The surface this nanobody covered lay on an SGNH hydrolase-type esterase domain-containing protein from Vagococcus elongatus. It took in strands, neighbouring loops and a helical stretch, with hydrophobic side chains set among polar and charged ones.

The target sequence: MLVSKKGWNNLTKIILFGDSITAGWNEEGITDALTSKVAAIFPEDHIINAGIPGDTTSDGLKRLEAHVLRYQPDIVTLFFGANDVAIDRLISLNKYLANMVDIIEKIGPEKVILFSAPYTKQAIRKFDRPLSRCRKFSDGLAELAEEKGLPFVNVLDEMINSERADEWLQEDGLHFSDYGYQRLGELFTQKIMEKKRELNND

The starting nanobody: QVKLEESGGGLVQAGGSLRLSCAASGSTSGIDPMGWFRQAPGKEREFVADIFLNNGNTYYADSVKGRFTIYRDNYKNTVYLQMNSLKPEDTAVYYCNALIRGSSDEYWGQGTQVTVSS

Here is the predicted structure of the unmutated complex.
């Protein structure tokens, strides 16, 4: 896809807000696996990775000021759900959606891009992150995004419709593989590009 | 625990230059990024510049781009803010800030006053 150069030279402050998947978690710990994909497409933009392993939307809300609002971002990708769906975290769909609404409103709806909870490898994760909860949370967020007219990526559907969903994941069935980060990076950069185009056509 | 010590503030005439330093000590592994914020009286603390220690990338607020340069010492947990072409509106307390990658931990220095006279 050709990228329009008009308006591209404007510096954009972009925050990648989420959990361990946003943080680029692998066997070596925190990495630049996601950030590097975004930076390669937007090399002059100010890109901040605000991923924290283990975070739910409740955790994100608590740190929103220090990790997001302080930097006065232009665009925020909002990618929570992988931990909210975990059965032992005891977060209902209604709580997840309420937290997302609070976060969206505090950031400013015009700045956000929403990403759903991902697929998890069911051979390993059916006990703690069953697909039914991943689907329930993803569908709930999709409905919220439609209601509010917000940009949205259904990560769960992208993984399942690829027919290679397990390949996106590491052996632990939760964290993303190199292949998964390549695909996630494409989803992130496509939506960020669309949002930047939208902001420049104001 | 991380401790941040700023130095280099002071009084300077408009058009002049200052260099701020921030040295990190203590449990410094995992610091990323380090940077500077500033706060003028009665105003919100605002981002000035930061540097990501793992890749050297730097970021600047629009108000200082082209005038301020952030850089690090290759062998120390020290970052510098070179401030050139200073304006009266740059007058503020400048705070060093450090985040720990993948954590909600955040550290601030005590601040150093920069005053730019017209």

Residues were numbered sequentially along each chain, not by an antibody scheme. Every structure and binding effect described here was computed, and none was measured in a laboratory.

The first variant carried Thr58Ala, in the binder's CDR2, where the threonine had no steady contact with the target. Predicted affinity was higher, and this became the running best. The alanine only grazed the target's His46, so the contacts did not explain the gain.

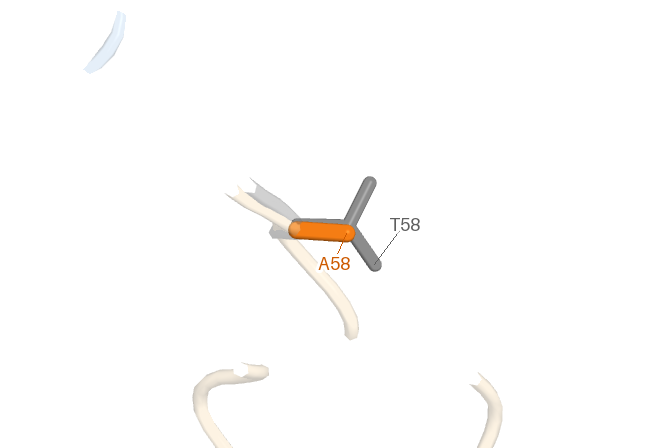
Thr58Ala, with no target residue near enough to draw; close-ups show the old side chain in gray, the new one in orange and target residues in blue. Throughout, dashed lines are the polar contacts of just the one model drawn; the text goes by what most predictions agree on, which may be fewer bonds.

Gly102Ala changed a CDR3 glycine that brushed the target's Ile30, Gly51, Ile52 and Pro53. The modelled interaction got weaker, so the glycine stayed. The binder took a different pose, with the alanine just reaching the target's Lys62. Perhaps the original fit had no room for a methyl group, or needed glycine's flexibility.

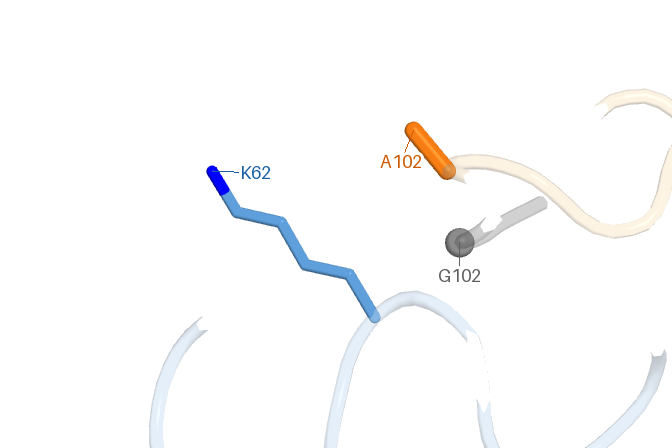
Gly102Ala with the target's Lys62, the old binder overlaid on the new pose.

Asp50Asn altered a CDR2 aspartate that lay against the target's Tyr71 and hydrogen-bonded to it. This was predicted to diminish binding, and was dropped. Asparagine kept both contacts, which suggested that the negative charge itself was useful, plausibly because the target's Arg70 was nearby.

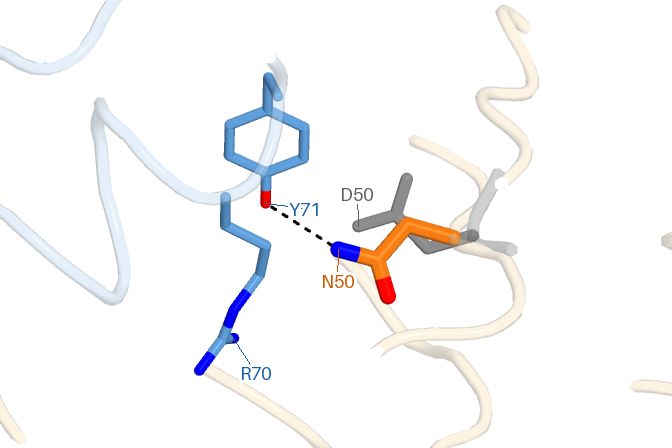
Asp50Asn with the target's Arg70 and Tyr71.

In CDR3, Ser103Tyr replaced a serine in light contact with the target's Ile52 and His67. By the model, the variant was far less likely to bind, and the serine remained. The pose shifted, yet the tyrosine only skimmed the same two residues. Its bulk may have displaced the loop while adding nothing useful.

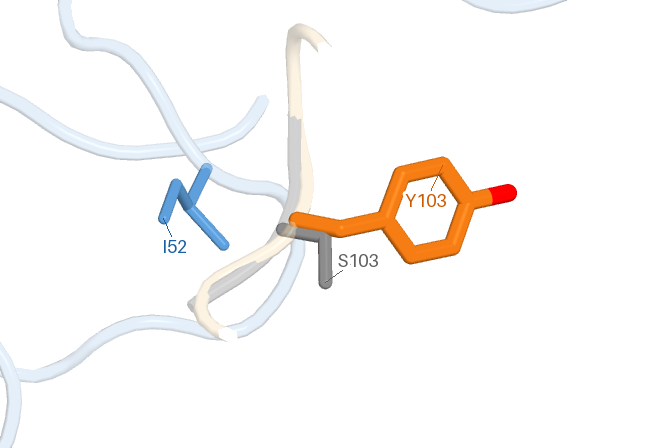
Ser103Tyr with the target's Ile52.

Tyr59Phe removed the hydroxyl from a CDR2 tyrosine that rested against the target's Lys13, His46, Ile48 and Tyr71 and hydrogen-bonded to His46. Predicted affinity was much lower, and the mutation was discarded. Phenylalanine kept most of the packing but lost the hydrogen bond and the Lys13 contact, pointing to a need for a polar group here.

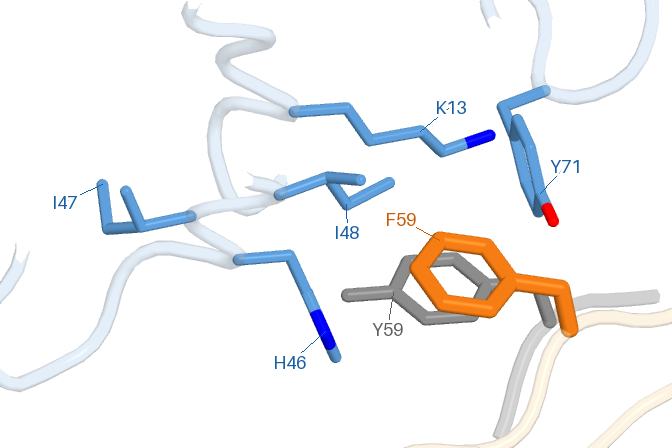
Tyr59Phe with the target's Lys13, His46, Ile47, Ile48 and Tyr71.

Tyr59Ser exchanged that same tyrosine, with its packing and its bond to His46, for a small side chain. The modelled interaction got stronger, making this the running best. Serine hydrogen-bonded to the target's Lys13 and lay against His46. As the pose shifted, the binder's Pro33 met the target's Ile48 and Tyr71, and its Phe37 met Tyr71, while its Asp50 left Tyr71 and its Phe47 left Arg70. Tyrosine and serine both offered a hydroxyl, so hydrogen bonding may have mattered more than the ring.

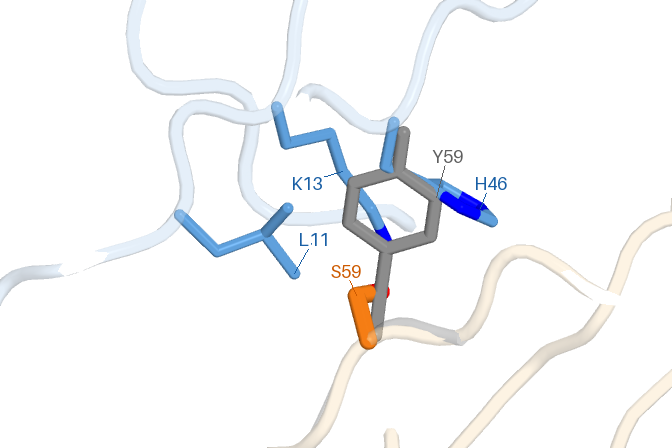
Tyr59Ser with the target's Leu11, Lys13 and His46, the old binder overlaid on the new pose.

Next came Leu99Arg, at a CDR3 leucine that leaned on the target's Tyr71. It was predicted to boost binding and was carried forward. Arginine hydrogen-bonded to the target's Tyr71 and the backbone of Ala66, and lay along His67. The pose moved again, restoring the binder's Asp50 and Phe47 contacts and undoing those just gained by Pro33 and Phe37. The new polar bonds apparently outweighed any repulsion from the target's nearby Arg70.

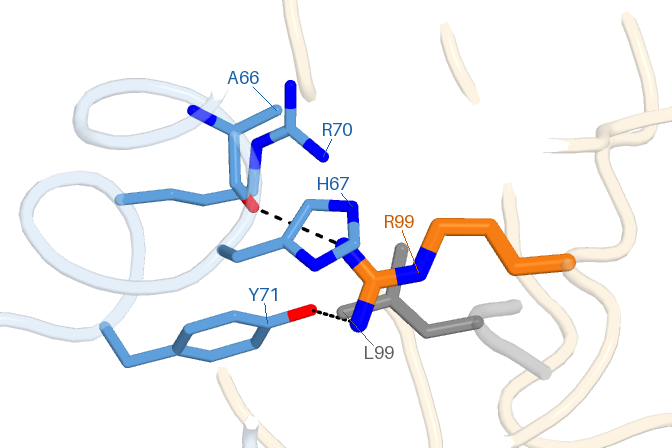
Leu99Arg with the target's Ala66, His67, Arg70 and Tyr71.

Asp50Thr replaced the aspartate, once more bonded to and touching the target's Tyr71. Predicted affinity was far lower, and the running best stood. The model could not place this binder reliably. A neutral, branched side chain probably could not reproduce the carboxylate's charge and geometry.

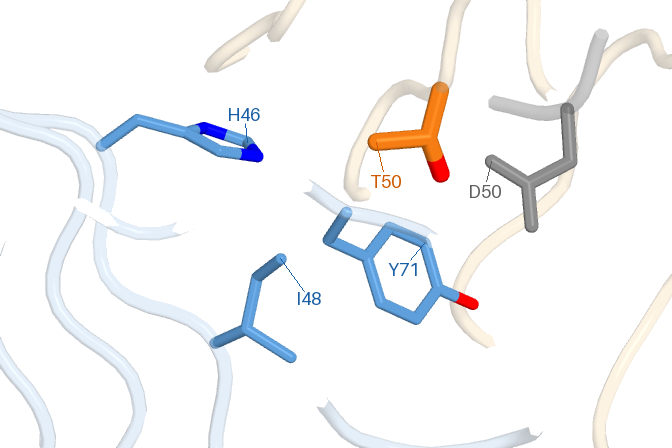
Asp50Thr with the target's His46, Ile48 and Tyr71.

Ala58Leu enlarged an alanine that by now just brushed the target's Lys13. The variant was less likely to bind, by the model, so alanine was retained. Leucine only grazed the target's His46, although the binder's Asn57 gained a hydrogen bond to the backbone of Ile47. The contacts left the loss unexplained, but alanine had now outdone two larger residues.

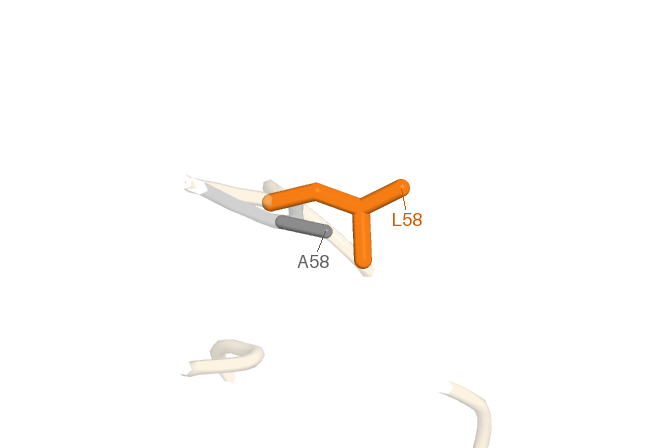
Ala58Leu, with no target residue near enough to draw.

Phe52Tyr/Asn55Val changed two CDR2 residues: a phenylalanine nestled against the target's Ile48 and Tyr71, and an asparagine at the edge of its Ile47. The modelled interaction got much weaker, and neither mutation was kept. No trustworthy pose emerged. An added hydroxyl might have crowded the hydrophobic contact, or valine might have strained the loop, but the two could not be separated.

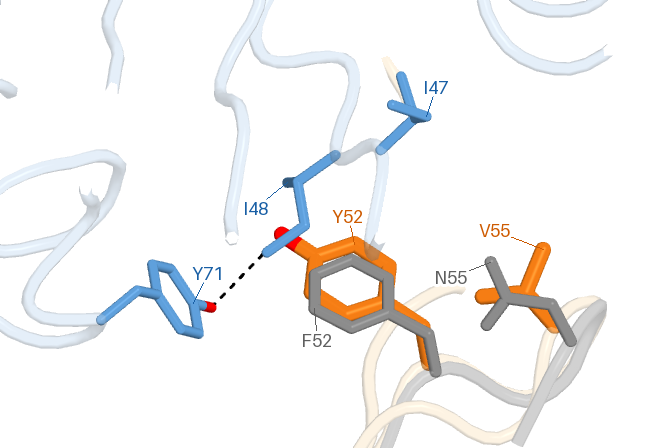
Phe52Tyr/Asn55Val with the target's Ile47, Ile48 and Tyr71.

Ser59Tyr/Ser104Tyr put tyrosines in place of two serines. The first had hydrogen-bonded to the target's Lys13 and touched Tyr71; the second, in CDR3, had only skimmed Ile52, Arg63 and His67. Predicted affinity was higher, and the pair entered the running best. The restored Tyr59 lay against the target's Lys13, Ile48 and Tyr71 and bonded to His46. Tyr104 settled against Ile52, Asp55 and Arg63, hydrogen-bonding to the latter two. Meanwhile the binder's Arg99 lost its bond to Ala66 and its closeness to Arg70. Both tyrosines seemed to suit their partly greasy, partly polar surroundings, though neither could be credited alone.

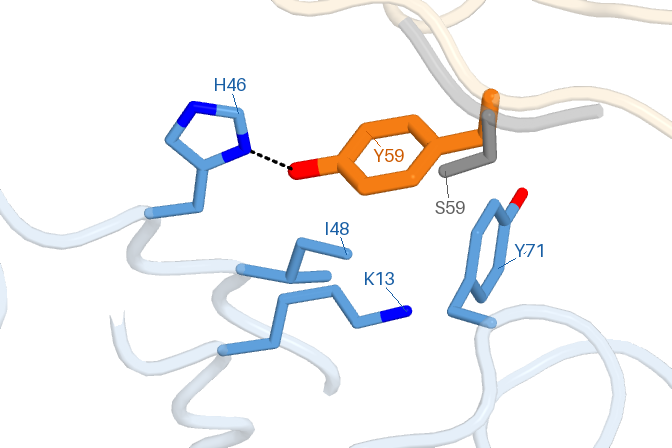
Ser59Tyr at the target's Lys13, His46, Ile48 and Tyr71.

Asp50Lys reversed the charge of the binder's aspartate, still partnered with the target's Tyr71. It was predicted to diminish binding sharply and was set aside. The model found no convincing arrangement for the complex. A positive charge near the target's Arg70 was a likely liability, consistent with the losses for asparagine and threonine.

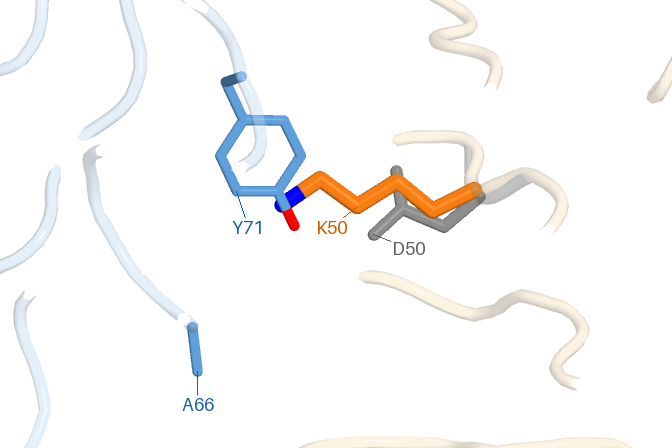
Asp50Lys with the target's Ala66 and Tyr71, the variant overlaid on the earlier pose.

Phe52Leu swapped the ring lying against the target's Ile48 and Tyr71 for an aliphatic side chain. By the model, binding became much less likely, and phenylalanine stayed. The pose shifted, leaving leucine against the target's Asn94, while the binder's Phe47 and Asp50 lost Arg70 and Tyr71. Hydrophobicity alone seemed insufficient; the flat ring probably helped hold the binder in place.

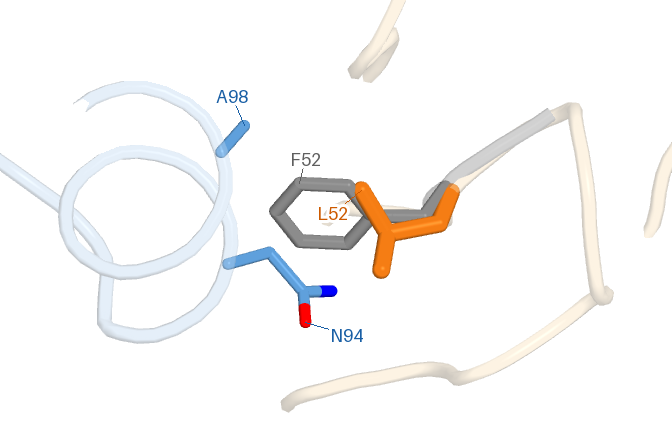
Phe52Leu with the target's Asn94 and Ala98, the old binder overlaid on the new pose.

Arg99Leu/Gly102Ser replaced the arginine, which now lay along the target's His67 and bonded to both His67 and Tyr71, and the glycine beside its Ile30, Gly51, Ile52 and Pro53. Predicted affinity was much lower, so both were left behind. The binder's placement was uncertain. Lost hydrogen bonds, crowding at position 102, or both could have been responsible.

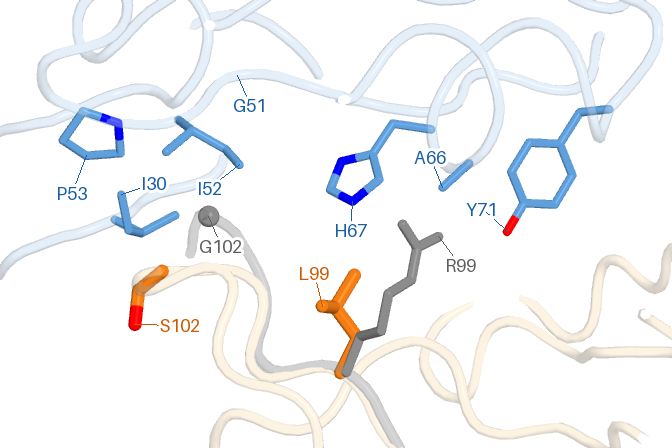
Arg99Leu/Gly102Ser with the target's Ile30, Gly51, Ile52, Pro53, Ala66, His67 and Tyr71, the variant overlaid on the earlier pose.

Asn55His changed the binder's asparagine at the fringe of the target's Ile47. The modelled interaction got far weaker, and the asparagine was kept. Histidine made the same slight contact, but the binder's Tyr59 lost its Lys13 contact and its His46 bond. Its Arg99 stopped lying along His67 and approached the like charge of Arg70, with which its Asp50 gained a salt bridge. The damage appeared indirect, perhaps passed along through the shape of CDR2.

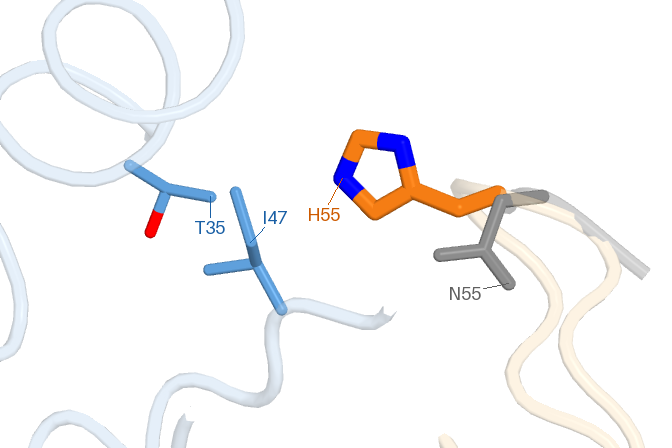
Asn55His with the target's Thr35 and Ile47.

Arg99Ile replaced only the arginine bonded to the target's His67 and Tyr71. This was predicted to diminish binding greatly, and the running best was unchanged. No dependable pose was obtained. Like leucine, isoleucine could make no side-chain hydrogen bonds, supporting the inference that this site preferred a long, polar residue.

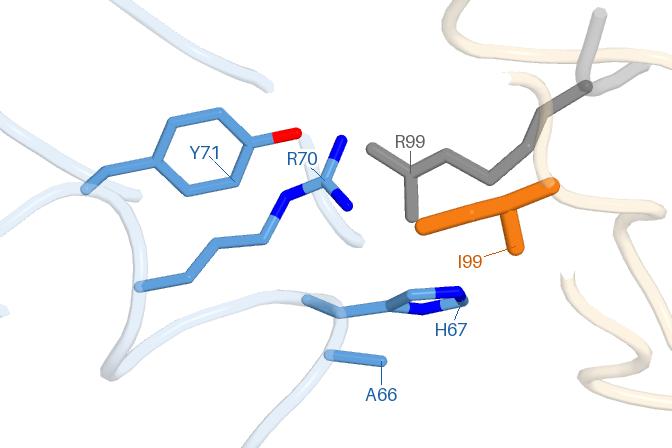
Arg99Ile with the target's Ala66, His67, Arg70 and Tyr71.

The best design overall therefore came from the Ser59Tyr/Ser104Tyr variant, and differed from the start by Thr58Ala/Leu99Arg/Ser104Tyr. Its predicted affinity was far higher than the starting nanobody's, and its interface was modelled with confidence.

Its sequence: QVKLEESGGGLVQAGGSLRLSCAASGSTSGIDPMGWFRQAPGKEREFVADIFLNNGNAYYADSVKGRFTIYRDNYKNTVYLQMNSLKPEDTAVYYCNARIRGSYDEYWGQGTQVTVSS

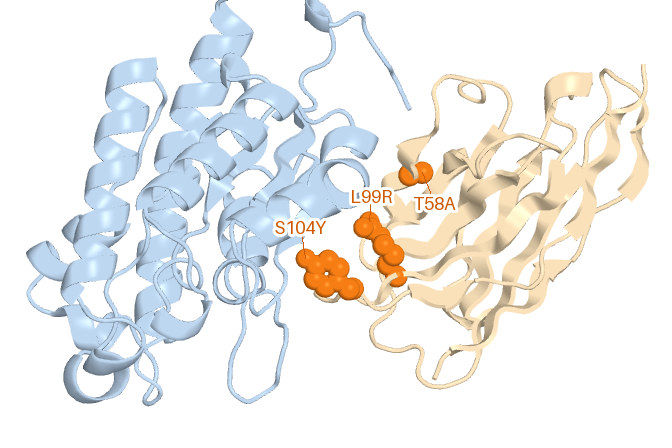
The whole final complex, with the target in pale blue, the binder in pale orange and side chains differing from the start as orange spheres.

The predictions favored a binder that surrounded the target's Tyr71, with aspartate at binder position 50, phenylalanine at 52 reaching Ile48 as well, and arginine at 99 also bonding to His67. Position 59 did best with a hydroxyl facing the target's Lys13 and His46. The best design also had a tyrosine at 104 spanning Ile52, Asp55 and Arg63, though this was never tested alone, and framework phenylalanines at 37 and 47 against Arg70. Small residues were preferred at binder positions 58, 102 and 103, and asparagine at 55. What the predictions argued against was removing the negative charge at 50, losing the ring at 52, putting purely hydrophobic residues at 59 or 99, and adding bulk where it formed no useful contact.